# Fitting a minibinder to a Roadblock/LC7 domain

A phenylalanine sits on one of the target's beta strands, in a hydrophobic surface bordered by a helix and fringed with charged side chains. The target is a Roadblock/LC7 domain containing protein from Parabasalia, and the sequence used may be just one domain of it.

Target sequence: MTEAEKILNDLSTKEGVIGTIAMTKEGVPIRTTFSADETNTFSALVAHFISRTHKALEEIPEAGELEIVRIRSKKNELIIAPYGEFIFIAVQNPFSNKKQ

The starting minibinder, 86 residues long: SSVADIFREAYRVGRKIFRGDPDGAEEYDRELRDFMDEYGDDLDDEARRLRDEGLSEREVYREILIILILIVLIIAVQVDHKRNNQ

Structure prediction before any mutation:
């Protein structure tokens, strides 16, 4: 594995972070710590959602550019950072430090 | 180095998580400084390796930028998670 992959894996084993994805804004995966099936599901859904979110913000006066999207469910939280032609996703467990 | 320039760009992405939270931003900055002190040379080696594989400077920049944005996002999320749990 490359040094970059080792660093990403090392950081991802720390508490709180379940995994990460980098993809194009169209939803084509670039780098992922998830399985291929999980990655394809996440990438397609998030790319579509982010596209719609950009459009929705255009209708909100003075909103400015989309910077971060946080989606918290019962089990985890997605942090989504659009950046130019890319979308970056981190998935975390927000409750891992509350108890073992 | 060119990795340092790419890092400055990536840093700003993760920093957005801490808008309006100066204490979180300070911890994020400290964690990233420690990260680059520990791994900066490895990232320089990765950029060199990509050049040796024949990637253009633009392609190397893109690959390293993607890696660094993932890293800063992980670190930002970990800082944010730790602060929420005190």

That phenylalanine is target F88, and the binder's third helix lies across it, flanked by helices 1 and 2. Every structure and effect here comes from a prediction model, with nothing measured in a lab. Each design is made from, and compared with, the best design so far. Substitutions are always in the binder.

## 1. I17D and L73I

In helix 1, I17 rests against target I68, while L73 in helix 3 touches target F88, I89 and A90. The design is predicted to bind worse and is dropped. D17 gains a salt bridge to target R70, but I73 trades leucine's partners for target A81. Poorer packing on the sheet may outweigh the new charge pair.

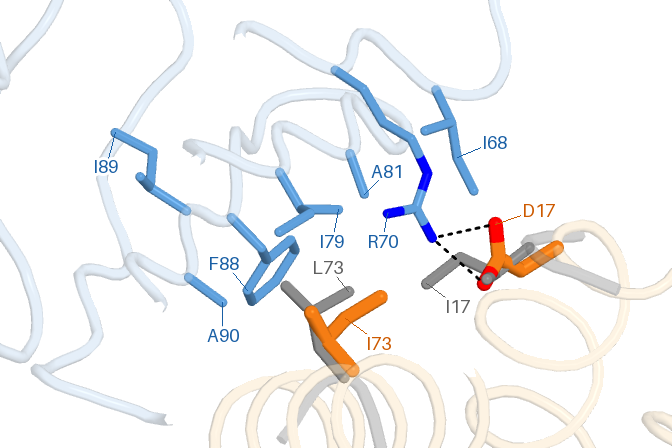
L73I and I17D near target I68, R70, A81 and F88, with old side chains gray, new ones orange and target residues blue. Here and below, any dashes link polar atoms that lie close in one sampled model; the text counts only contacts that most of the models share.

## 2. I66V and N85D

Both positions are in helix 3: I66 meets target I30, F86 and F88, and N85 grazes target P94 and N97. Predicted affinity is about the same, so the starting design stays. V66 loses target I30 but keeps both rings, which may be enough. D85 adds a hydrogen bond to target S96.

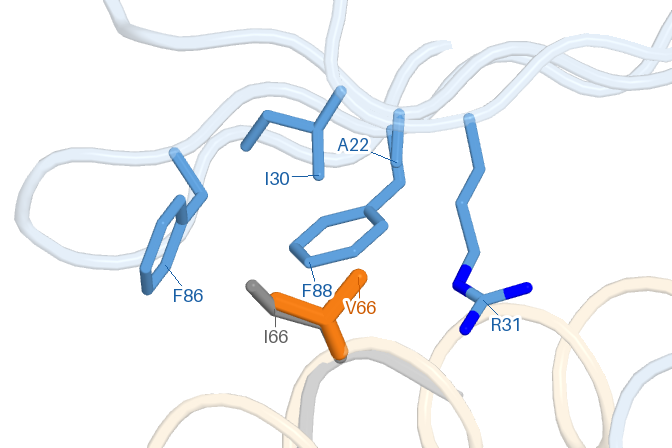
I66V beside target I30, F86 and F88.

## 3. I66N and D80N

Asparagine replaces both I66, on its hydrophobic patch, and D80, which forms a salt bridge from helix 3 to target R70. The predicted effect is negative. N66 retains only target F88, and the bridge is gone. Either loss could be responsible, since an amide is a poor match for oily neighbors and has no charge to offer arginine.

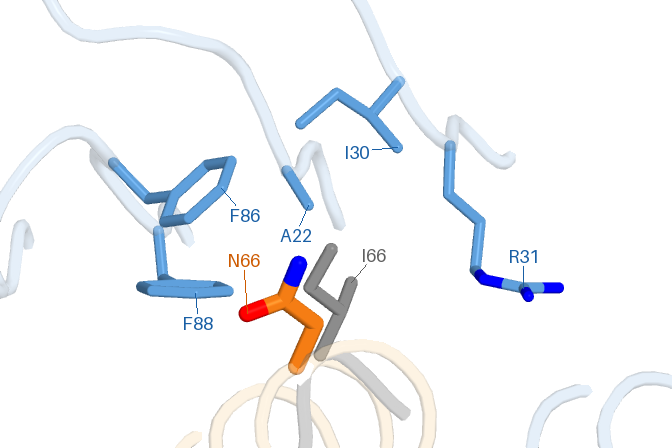
I66N among target I30, F86 and F88.

## 4. L43N and I74L

L43 in helix 2 leans on target I7, and I74 in helix 3 contacts target L11 and T20. This design is expected to be a much weaker binder. N43 loses target I7, while L74 keeps its partners and adds target V17. A polar group beside the target helix, or leucine's different branching, may be the cost.

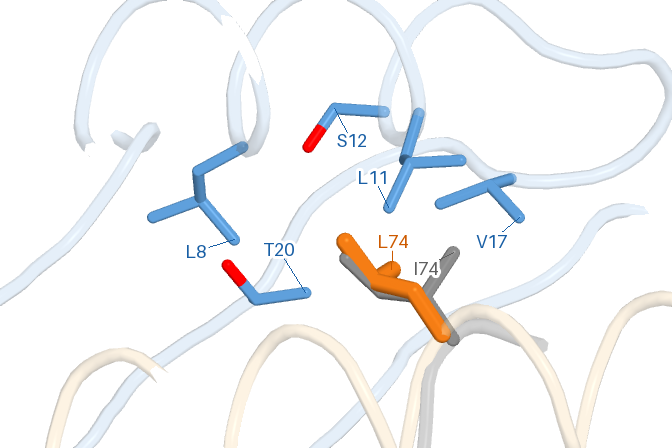
I74L with target L11, V17 and T20.

## 5. I67V and L70Y

In helix 3, I67 touches target A4 and R31, and L70 nestles among target L8, A22, R31 and F88. Predicted affinity is far lower. V67 loses target R31, and Y70 adds hydrogen bonds to target T20 and I21. Despite those bonds, the ring is probably too bulky for this pocket.

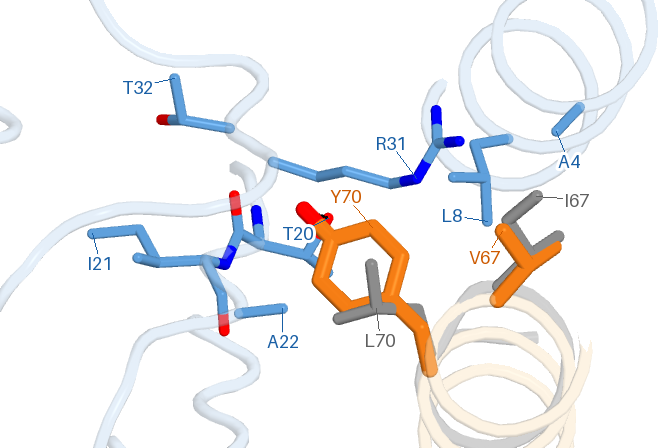
L70Y and I67V near target A4, T20, I21 and R31.

## 6. K16R and I74V

K16 in helix 1 lies against target E67, and I74 against target L11 and T20. The pair is predicted to bind better, making this the best design so far, and both substitutions carry forward.

R16 forms hydrogen bonds to the backbone of target E67 and P82, a job suited to arginine's broad, donor-rich tip. V74 swaps target T20 for V17, and binder E63 gains a salt bridge to target R31. The smaller valine may let the helix settle, though neither substitution can be credited alone.

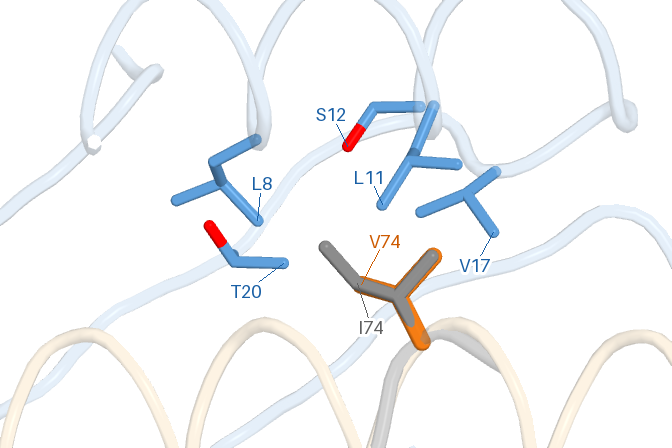
I74V beside target L11, V17 and T20.

## 7. R19V and I66T

Loop residue R19 makes a salt bridge to target E67, and I66 covers target I30, F86 and F88. Little changes in predicted binding, and neither substitution is kept. V19 gives up the bridge, while T66 holds both rings and hydrogen bonds to target R31. Threonine branches at its beta carbon, like isoleucine and valine, which may explain why it is tolerated.

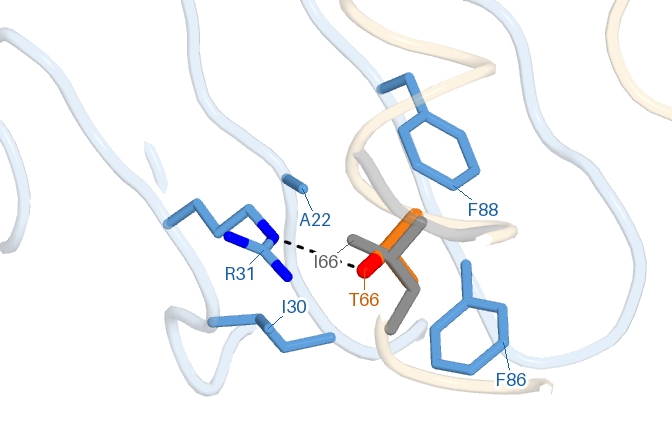
I66T next to target R31, F86 and F88.

## 8. R19K and H81D

R19 pairs with target E67, while H81, late in helix 3, touches target P94 and hydrogen bonds to its backbone. The predicted effect is neutral, leaving design 6 in place. K19 preserves the salt bridge and D81 rests on target Q92, suggesting that this edge can accommodate different side chains.

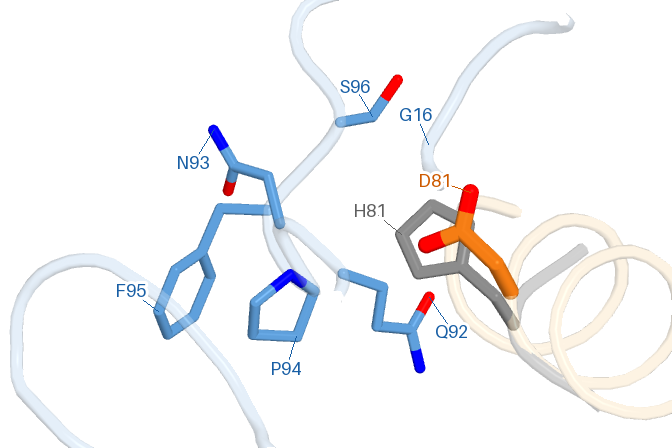
H81D near target Q92 and P94.

## 9. R16W and E46Q

R16 bonds to the backbone of target E67 and P82, and E46 in helix 2 hydrogen bonds to target T2 and the E3 backbone. The substitutions are predicted to destabilize the complex greatly. W16 merely leans on target E67, and Q46 hardly reaches the target. Losing polar anchors on both flanking helices is the likely cause.

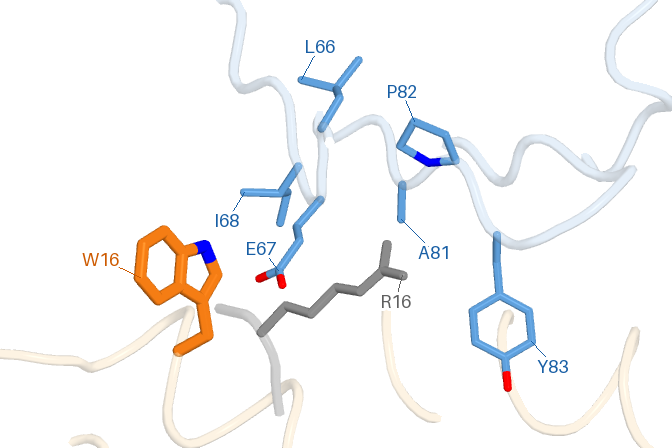
R16W with target E67, I68 and P82.

## 10. I67R and L70F

I67 now contacts target A4, L8 and R31, next to L70 in its pocket by target A22 and F88. The design is predicted to bind far worse. R67 brings a positive charge close to target R31, and F70 extends to target T20 and I21. Repulsion and crowding may both contribute.

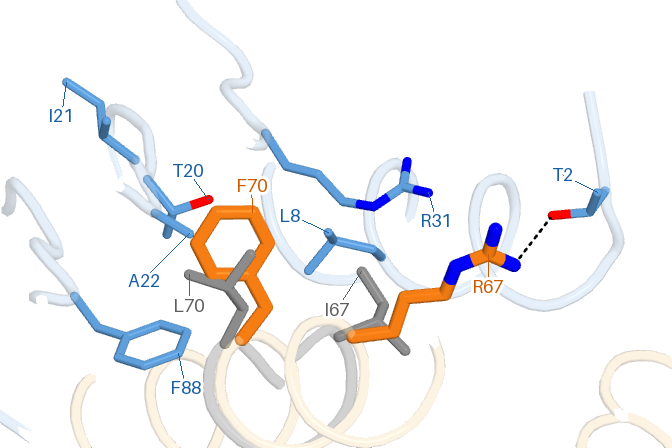
L70F and I67R among target L8, T20, R31 and F88.

## 11. L70F and N85M

L70 sits between target L8, A22, R31 and F88, whereas N85 only brushes target P94. The predicted effect is strongly negative. F70 reaches target T20 and I21 but loses R31 and F88, and M85 meets target N97. Every design with a ring at position 70 fares much worse, which points to a shape mismatch, although each carries a second substitution.

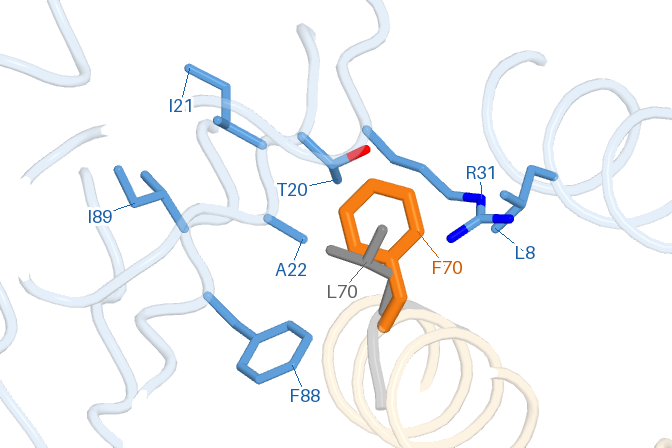
L70F with target T20, I21, A22 and F88.

## 12. I69L and I75W

Along helix 3, I69 touches target Y83 and F88, and I75 touches target L11. A much weaker binder is expected. Both new residues keep the same partners, so their contacts do not explain the drop. Binder R16 loses its hydrogen bonds to the target backbone, perhaps because the new shapes shift the binder.

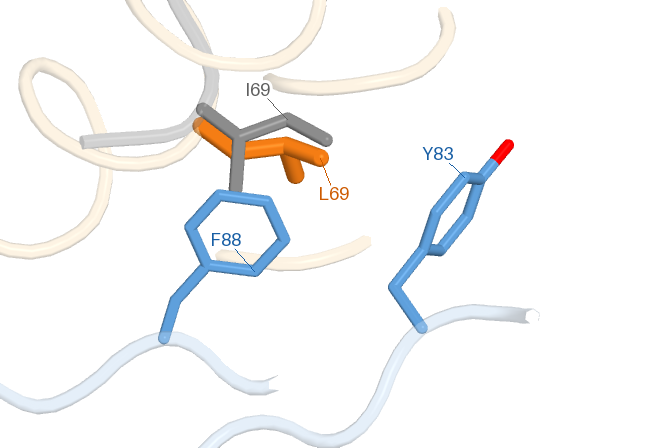
I69L against target Y83 and F88.

## 13. V13L and I66F

V13 in helix 1 rests on target Y83, and I66 on target I30, F86 and F88. Predicted affinity falls sharply. L13 adds target A81 and F66 keeps its neighbors, leaving no clear explanation in the contacts. The larger side chains may prop the helices away from the sheet.

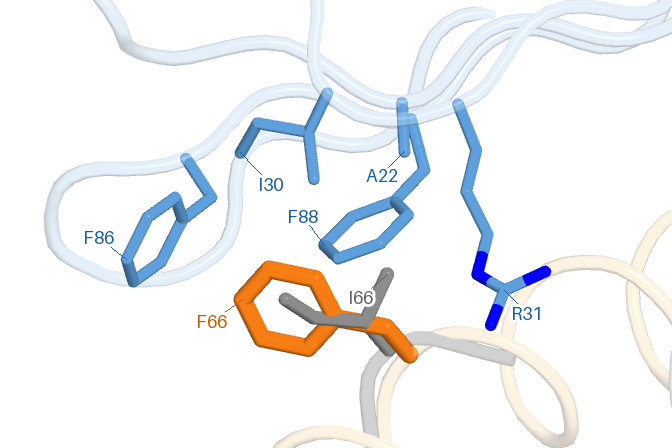
I66F beside target I30, F86 and F88.

## 14. R16Y and I66E

These substitutions replace R16, bonded to the backbone of target E67 and P82, and I66, seated by target F86 and F88. Binding is predicted to be far worse. The model cannot place the binder reliably, so the new contacts are unknown. Plausibly, tyrosine cannot reproduce arginine's bonds and glutamate is ill suited to the hydrophobic patch.

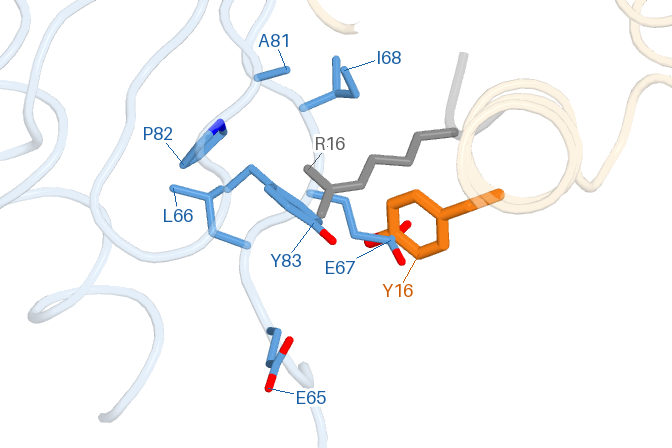
R16Y, laid onto the earlier design's pose, near target E67, I68 and P82.

## 15. L43I and H81Y

In the best design so far, L43 only skims target A4, and H81 engages target P94. Predicted affinity holds steady, and the design is set aside. I43 remains in faint contact with target A4 and I7, while Y81 hydrogen bonds to target E15 and touches G16. One edge interaction seems to replace another.

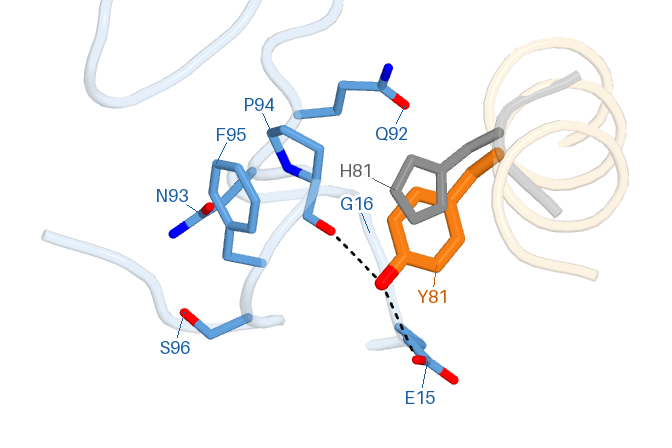
H81Y with target E15, G16 and P94.

## 16. I67V and I69E

I67 lies against target A4, L8 and R31, and I69 against target Y83 and F88. Together the substitutions are predicted to destabilize the complex. V67 loses target L8 and E69 loses target Y83. Shortening one side chain and charging the other probably weakens the hydrophobic packing.

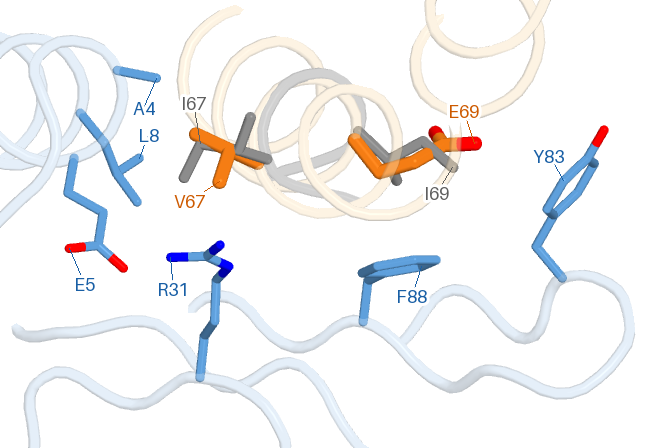
I67V and I69E near target L8, R31, Y83 and F88.

## 17. G24A and L43F

In helix 2, G24 has no lasting contact with the target, and L43 just reaches target A4. Predicted affinity is higher, and both substitutions are kept. F43 settles against target A4 and I7, perhaps spanning a gap that leucine and isoleucine leave open. A24 still makes no steady contact, but alanine favors helices more than glycine does, so either change could help.

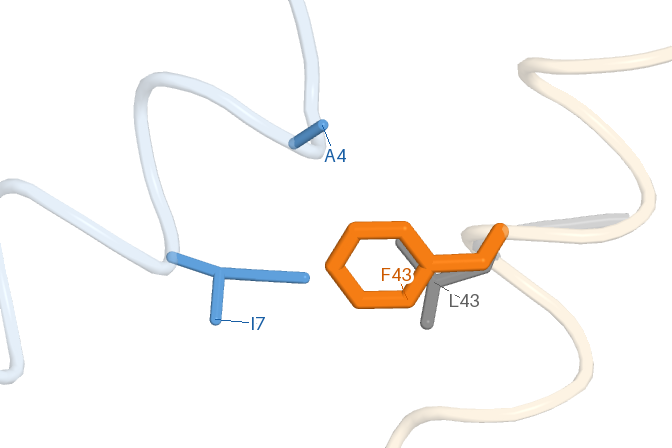
L43F beside target A4 and I7.

## The final design

Design 17 is the best overall. It carries K16R, G24A, L43F and I74V, has a confidently modelled interface, and is predicted to bind better than the start.

Final sequence: SSVADIFREAYRVGRRIFRGDPDAAEEYDRELRDFMDEYGDDFDDEARRLRDEGLSEREVYREILIILILIVLVIAVQVDHKRNNQ

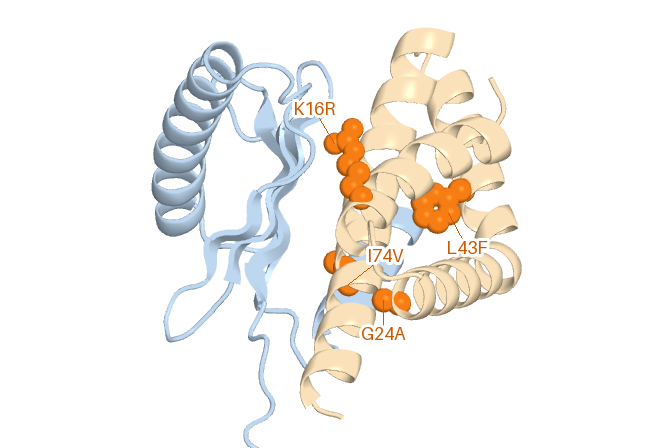
The final complex, with the target pale blue, the binder pale orange and side chains that differ from the start as orange spheres.

## What this target wants

Because substitutions come in pairs, preferences at single positions are inferred. The predictions favor a helix of closely fitted aliphatic side chains over target F88 and L11: binder I66, I67, I69, L70, L73 and V74. Position 66 accepts beta-branched isoleucine, valine or threonine, position 70 does best with leucine, and position 74 with valine rather than leucine.

Around that core, they favor arginine at binder position 16 to bond with the target backbone, and phenylalanine at 43 to reach target A4 and I7. Keeping binder E46 and D80 also looks prudent, while positions 19 and 81 tolerate variety.

They argue against aromatic rings at binder positions 16, 66, 70 and possibly 75, asparagine at 43 or 66, acids at 66 or 69, and a positive charge at 67 beside target R31.